Side-chain replacements in a minibinder against a Terribacillus DUF1878 protein

Target sequence: MEEEKKSTLSFHLHLIAETGVLDKYPFRKLLIERNINEEEYAAVLKMLQRLNRLYKEQKEEGLLDYTSLLLEFVGMMPEKLYYWDVLLALREEKQDDTYKGLVDELILLDMKNRY

Starting binder sequence: MSRREREELKERARVPLKVLEYLIDVRGEDPEEALEAMADYVRSEENPEEFLELMREQIEEYPEEEREIALEGYELIKEEVGR

Predicted starting complex, target first:
Amino acid sequence: MEEEKKSTLSFHLHLIAETGVLDKYPFRKLLIERNINEEEYAAVLKMLQRLNRLYKEQKEEGLLDYTSLLLEFVGMMPEKLYYWDVLLALREEKQDDTYKGLVDELILLDMKNRY
Amino acid sequence: MSRREREELKERARVPLKVLEYLIDVRGEDPEEALEAMADYVRSEENPEEFLELMREQIEEYPEEEREIALEGYELIKEEVGR
């Protein structure tokens, strides 16, 4: 019974997702596609909030090297999520630009230092 | 150890292999320096041996095609920690 209800719910959610309603919410879409649970989501948000606070503080202090923030972002990402996909999804999230400044800097830094 | 503390430990146990791969494959940094940095991360844990066990355990959850490379990285970090 419980498993059958979860299976039906998952199917109905996929039907809704196929309509394209999530195109405006690429980060939410990514979380659903990667089957991210509530605890994993909370961990990602906690990390983002901390890194965003540090970013703003470092920027106000005139610091130019955000390497430690990037490494932490990469390392603390749940295994189901690829850090690059998350950066791109957050940059394009139309309804929430809270992390856009942080994300733009991390993308720029990652691209500058690629092998 | 509380349930919250155990989950946070599991989260930190993902860091060394992911950052090692990033530093070597994406940034192109010197593998020996990247290994030493990740070994230092492991050594900084309250119980490095338990941390290494968690790192090894989590490789089971990796995609099958990535497990061999992950195991190689794990063994290199473990060896560096023991120096």

The target is a DUF1878 domain-containing protein from Terribacillus, or possibly one domain of it, and the binder is a helical minibinder of 83 residues. The site on the target includes a largely nonpolar helical patch (Leu70, Leu71, Val74, Gly75 and Met76), the loop from Met77 to Leu81, and Tyr83. Target Lys46, Asp110, Asn113 and Arg114 add charged and polar groups.

The starting binder lays its first helix along this site. Its Glu8 forms a salt bridge with target Lys46, its Val15 rests on Gly75 and Met76, and its Lys18 hydrogen-bonds to the loop backbone. Farther along, its Tyr22 meets the nonpolar patch, while its Val26 and Arg27 reach the end of the target chain.

All structures and effects on binding described here are computed predictions, not measurements. Each candidate is made from the best design so far, called the baseline, and compared with it. Replacements always refer to the binder.

1. Y22T+D25M is worth a look, because it is predicted to impair binding severely. In the baseline, binder Tyr22 lies against target Leu70, Leu71, Val74 and Tyr83 and hydrogen-bonds to Asp110, whereas binder Asp25 has no consistent partner. The candidate cannot be placed reliably on the target. Threonine is probably too short to stand in for the ring, although the two replacements are not separated here.

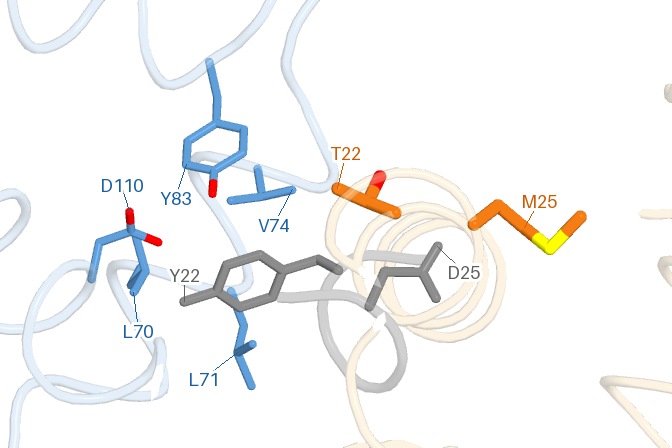
Y22T+D25M, with old side chains in gray, new ones in orange, and target Leu70, Leu71, Val74, Tyr83 and Asp110 in blue. Only one of the repeated predictions is pictured each time, with dashes for its possible hydrogen bonds; the text follows the consensus of the predictions, so the two can differ.

2. Relative to the baseline, E8D+V15N is expected to bind worse. No dependable binding arrangement emerges. Aspartate shortens the side chain that pairs with target Lys46, and asparagine puts a polar amide where valine covers target Gly75 and Met76. Either could account for the loss, and the starting design remains the baseline.

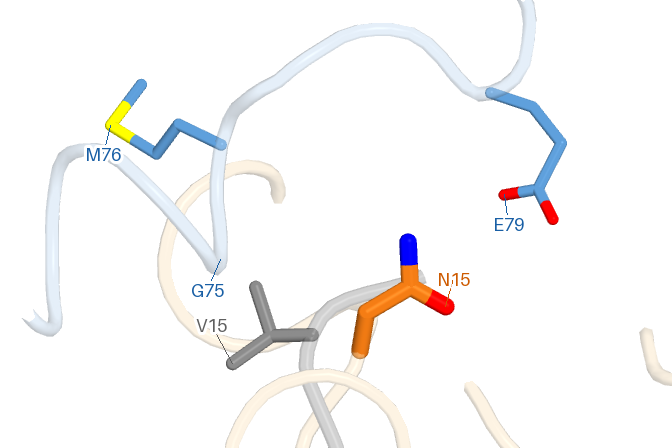
V15N beside target Gly75, Met76 and Glu79.

3. For the R4K+R27M candidate, the predicted verdict is an improved binder. Binder Arg4 sits near the like charge of target Lys46, while Lys4 makes no lasting contact. Binder Met27 packs against target Asn113 as arginine does, but without a charge. Elsewhere, binder Glu11 gains a salt bridge to Lys46 and binder Arg14 meets Glu79, although hydrogen bonds to the target backbone at Met77 and Tyr115 disappear. Both replacements are carried forward.

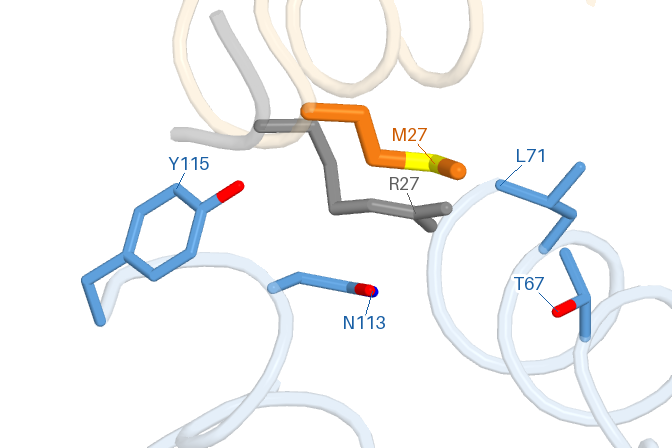
R27M with target Thr67, Leu71, Asn113 and Tyr115.

4. With Y22Q, the modelled binder falls far short of the baseline. Binder Tyr22, which now hydrogen-bonds to target Asn113 as well as Asp110, gives way to another hydrogen-bonding side chain, yet the complex becomes uncertain. This single replacement shows that the tyrosine matters, probably because a flexible amide cannot cover the nonpolar patch as a ring does.

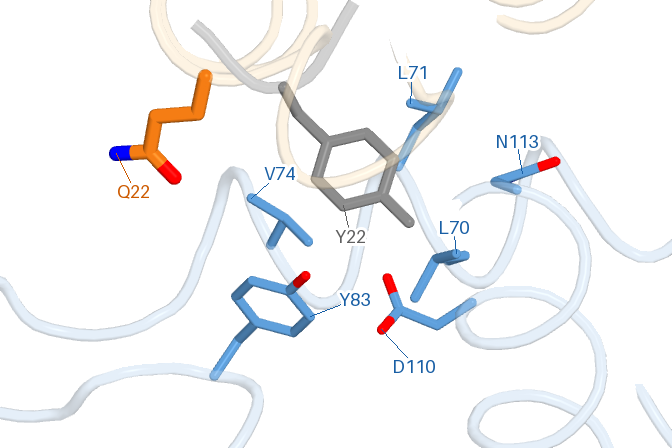
Y22Q among target Leu70, Leu71, Val74, Tyr83, Asp110 and Asn113.

5. M27R merits a look, because it greatly impairs predicted binding. Restoring arginine in place of the methionine against target Asn113 leaves the binder without a well-defined position. Since binder Lys4 is retained, the comparison isolates the value of Met27, which stays. A neutral, nonpolar side chain may suit this spot because arginine is costly to withdraw from water.

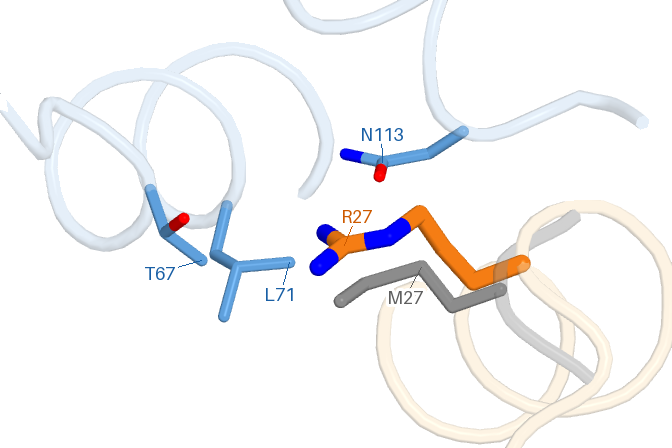
M27R near target Thr67, Leu71 and Asn113.

6. Compared with the baseline, R14L+Y22K is predicted to bind far worse. Leucine cannot keep the salt bridge between binder Arg14 and target Glu79, and lysine brings a charge to the nonpolar surface that binder Tyr22 covers. No trustworthy complex results. Losing the tyrosine could suffice, as in candidate 4, so little can be inferred about position 14.

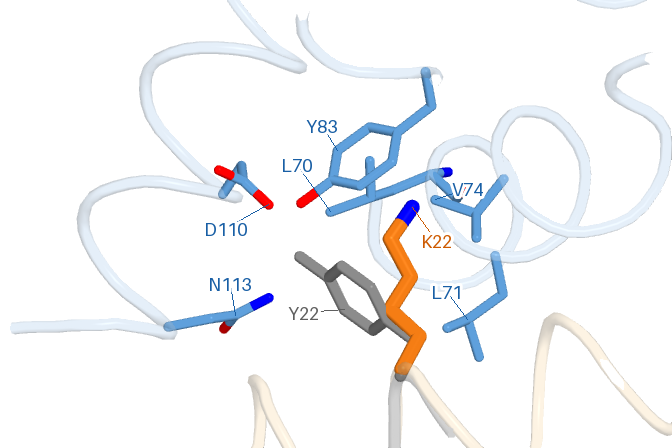
Y22K laid onto the earlier design's pose, with target Leu70, Leu71, Val74, Tyr83, Asp110 and Asn113.

7. For V15M, the computed verdict is a roughly equivalent binder. In this baseline binder Val15 touches target Gly75, and the longer methionine also reaches Glu72 and Met76. Meanwhile, the salt bridge from binder Glu8 to target Lys46 is lost. Broader contact brings no clear net benefit, and the replacement is not kept.

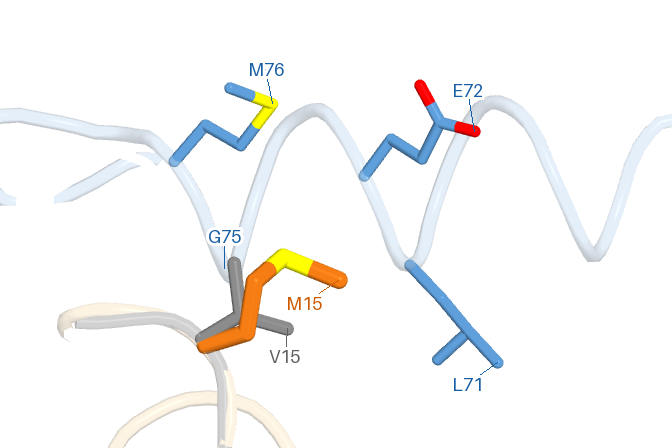
V15M beside target Leu71, Glu72, Gly75 and Met76.

8. With V15Y, the binder is predicted to outperform the baseline by a wide margin. Binder Tyr15 still rests on target Gly75, and their backbones now share a hydrogen bond. Binder Lys18 gains hydrogen bonds to the target backbone at Pro78 and Leu81, and binder Gln58 bonds to Glu79, while binder Glu11 loses its salt bridge. Glycine leaves room for a broad ring, which may seat the helix better against the neighbouring loop. Tyr15 joins the baseline.

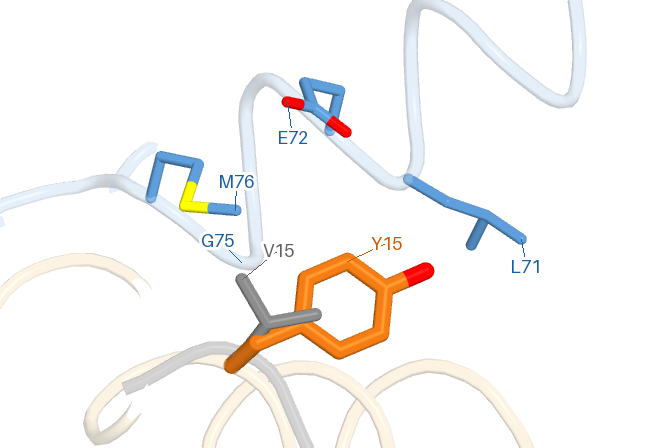
V15Y beside target Leu71, Glu72, Gly75 and Met76.

9. R12E+V81L deserves a look, because it sharply weakens predicted binding. Binder residue 12 only grazes target Met76 before and after, and binder residue 81, in the fourth helix, stays off the interface. Binder Lys18 loses its contacts with target Val74 and the Leu81 backbone. The charge reversal or altered internal packing may act indirectly, but the replaced residues' own contacts do not explain the result.

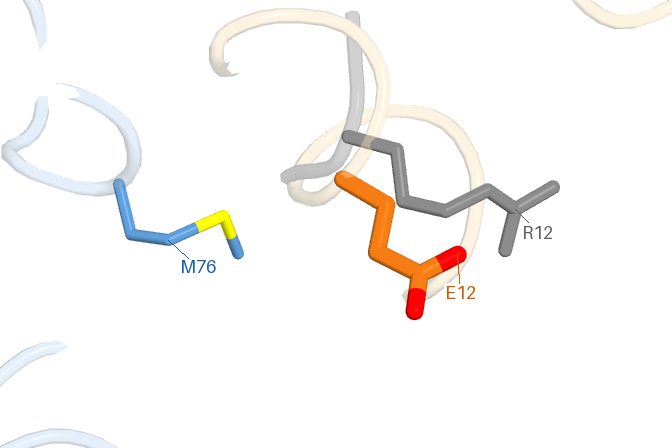
R12E near target Met76.

10. Relative to the baseline, K18R+Q58R is expected to bind better. Binder Arg18 keeps the hydrogen bond to the backbone of target Leu81, gives up those to Met77 and Pro78, and leans on Gly75 instead of Val74. In the third helix, binder Arg58 replaces a neutral hydrogen bond to target Glu79 with packing and a salt bridge. Target Lys46 also switches partners, from binder Glu8 to Glu11. Charge pairing at Glu79 is a plausible benefit, but neither replacement is tested alone. Both are carried forward.

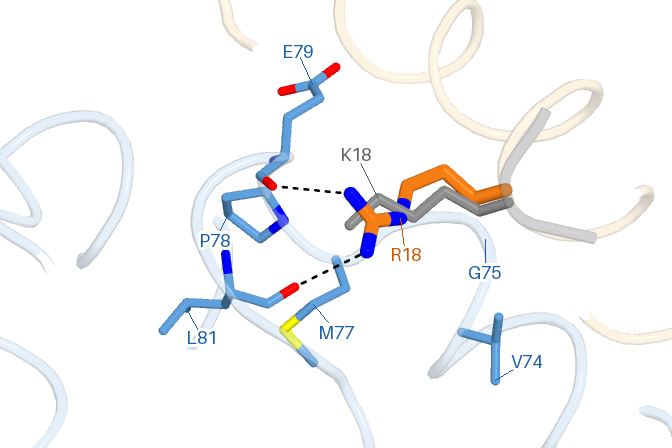
K18R with target Val74, Gly75, Met77, Pro78, Glu79 and Leu81.

11. For A70L, the predicted verdict is a comparable binder. Neither alanine nor leucine at this fourth-helix position makes steady contact with the target. Small adjustments occur elsewhere: binder Tyr15 and Leu23 settle against target Leu71, while binder Arg18 and Arg58 lose some packing. The baseline keeps its alanine.

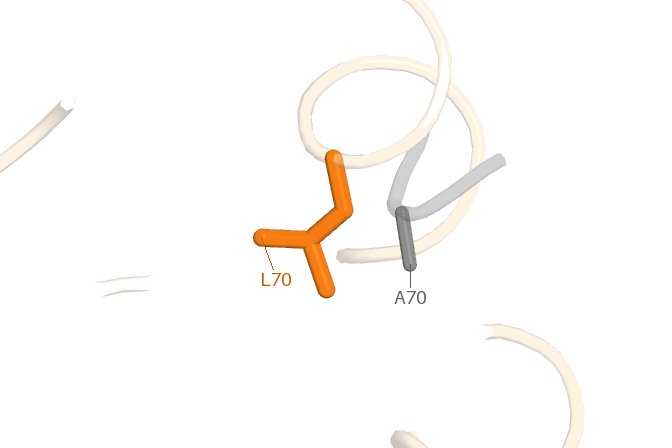
A70L, with no target residue close enough to be drawn.

12. With Y62L, the modelled binder greatly underperforms the baseline. Binder Tyr62 reaches from a loop to lie against target Glu79, which leucine scarcely brushes. The salt bridge to target Lys46 and the backbone hydrogen bond to Gly75 also vanish. The ring thus seems to help position the binder as a whole, and it is retained.

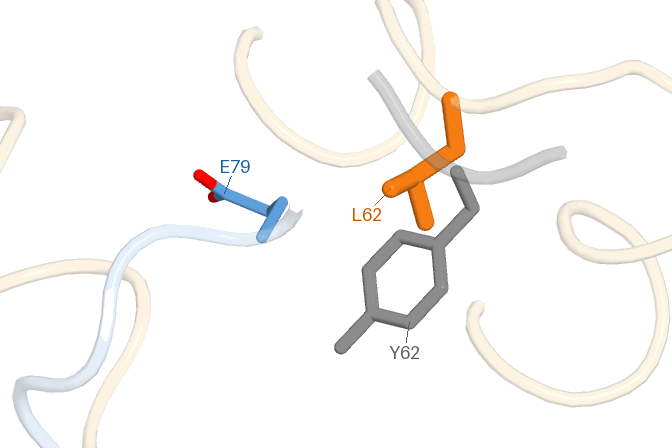
Y62L near target Glu79, with the old binder laid onto the new pose.

13. V19F is worth examining, because it is predicted to impair binding severely. Binder Val19 sits between Tyr15 and Tyr22 on the contact face of the first helix, against target Leu71. With phenylalanine there, no reliable placement is found. The likely explanation is that the space accommodates a small branched side chain but is too tight for a ring.

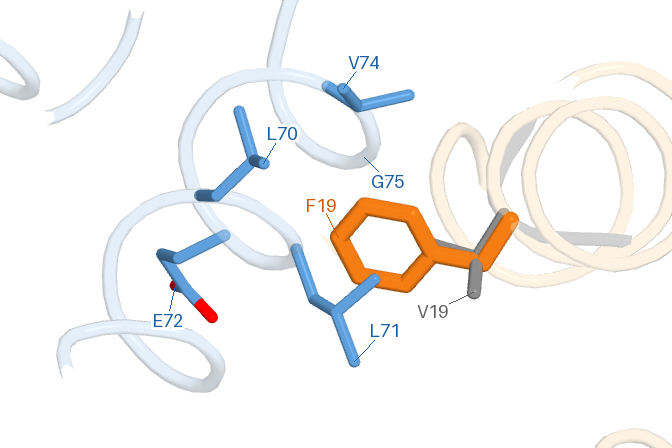
V19F laid onto the earlier design's pose, with target Leu70, Leu71, Glu72, Val74 and Gly75.

14. Against the baseline, R12D+L23F is expected to bind far worse. Binder Arg12 and Leu23 make only glancing contact with target Met76 and Leu71, respectively, yet the candidate has no convincing docked position. Phenylalanine may crowd the interface. This candidate also shares an acidic residue at position 12 with candidate 9, which makes that charge reversal suspect without isolating it.

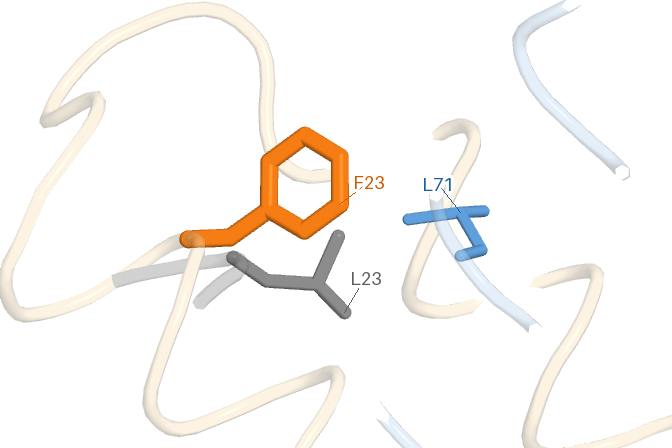
L23F beside target Leu71.

15. For R14N+R18N, the computed verdict is a binder of about equal strength. Binder Asn14 trades the salt bridge with target Glu79 for hydrogen bonds to that residue and the Met77 backbone. Binder Asn18 bonds to the target backbone at Val74, Gly75 and Met77 instead of Leu81. Short amides appear to compensate for the arginines by engaging exposed backbone groups. The baseline is unchanged.

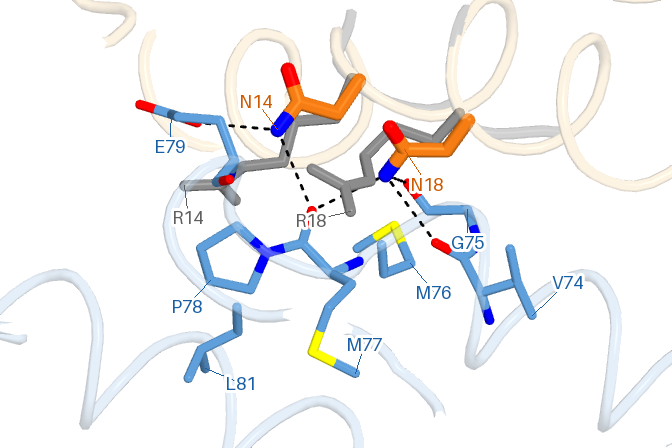
R14N+R18N along the target segment from Val74 to Glu79, with Leu81.

16. With V19N+M27Y, the binder is predicted to perform far below the baseline. Its placement on the target is unresolved. Asparagine puts a polar group where binder Val19 meets target Leu71, and tyrosine puts a rigid ring where flexible Met27 meets target Asn113. Either mismatch, or both, could be responsible.

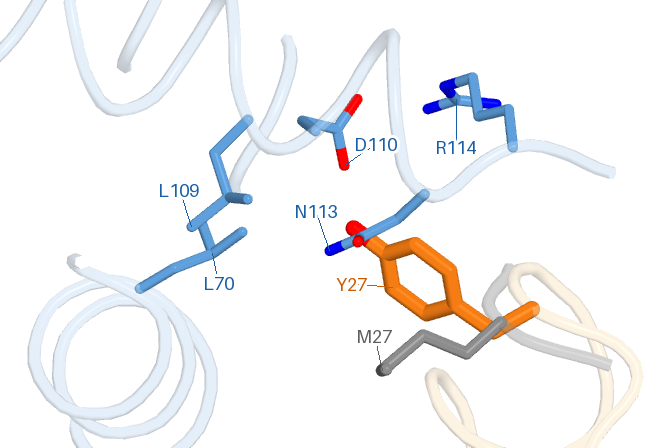
M27Y laid onto the earlier design's pose, with target Leu70, Leu109, Asp110, Asn113 and Arg114.

17. V26R+R58L merits a look, because it greatly weakens modelled binding. Binder Val26 rests on target Asn113 and Arg114, whereas Arg26 hydrogen-bonds to target Tyr82 and Tyr83 but brings its positive charge close to Arg114. Binder Leu58 loses touch with target Glu79. The binder shifts, giving up its salt bridge to Lys46 and its backbone bond to Gly75. Repulsion and lost charge pairing plausibly outweigh the new hydrogen bonds.

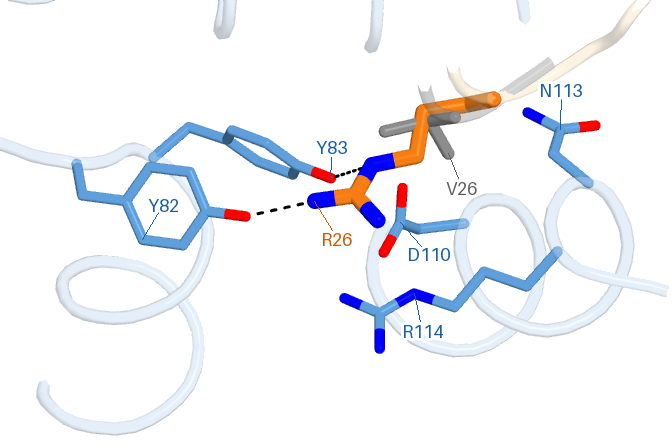
V26R among target Tyr82, Tyr83, Asp110, Asn113 and Arg114.

18. Relative to the baseline, K4R+V26I is expected to bind about the same. Binder residue 4 has no persistent target partner in either form, and binder Ile26 lies against target Asn113 and Arg114 just as valine does. These conservative replacements appear to be tolerated together, but they are not adopted.

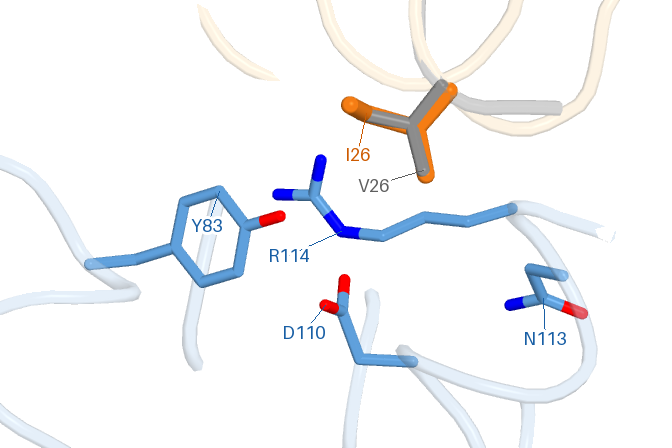
V26I with target Tyr83, Asp110, Asn113 and Arg114.

The best design overall is candidate 10, which carries R4K+V15Y+K18R+R27M+Q58R. It is predicted to bind far better than the starting design, and its interface is modelled with confidence.

Final binder sequence: MSRKEREELKERARYPLRVLEYLIDVMGEDPEEALEAMADYVRSEENPEEFLELMRERIEEYPEEEREIALEGYELIKEEVGR

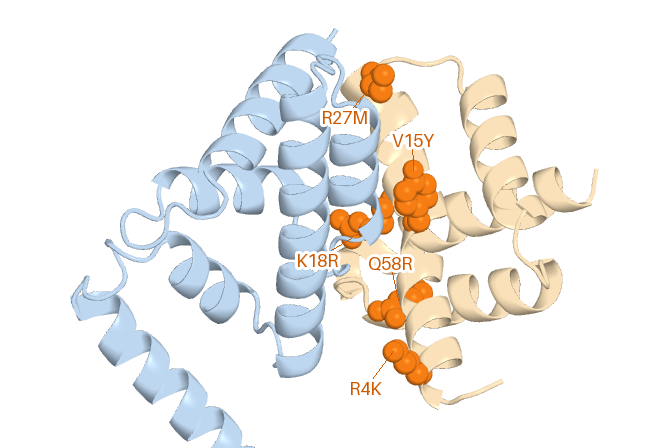
The final complex, with the target in pale blue, the binder in pale orange, and side chains that differ from the start as orange spheres.

For this target, the predictions favor a helix with a closely fitted aromatic and nonpolar face. Binder Tyr22 covers target Leu70, Leu71, Val74 and Tyr83 while hydrogen-bonding to Asp110 and Asn113. At binder position 15, over target Gly75, tyrosine is preferred to valine or methionine. Between these rings, a small nonpolar residue at position 19 suits target Leu71. Near target Asn113 and Arg114, the binder does well with valine or isoleucine at 26 and methionine at 27.

Around the target loop, the predictions favor polar partners supported by binder Tyr62 against target Glu79. Arginines at binder positions 14 and 58 pair with that glutamate, and Arg18 engages the loop backbone, although asparagines at 14 and 18 together serve about as well. A binder glutamate, Glu11 in the final design, complements target Lys46.

The clearest changes to avoid are losing the rings at binder positions 22 and 62, placing a bulky ring at 19, and returning arginine to 27. Paired replacements give less certain warnings against an acidic residue at 12, asparagine at 15 or 19, phenylalanine at 23, and arginine at 26 combined with leucine at 58.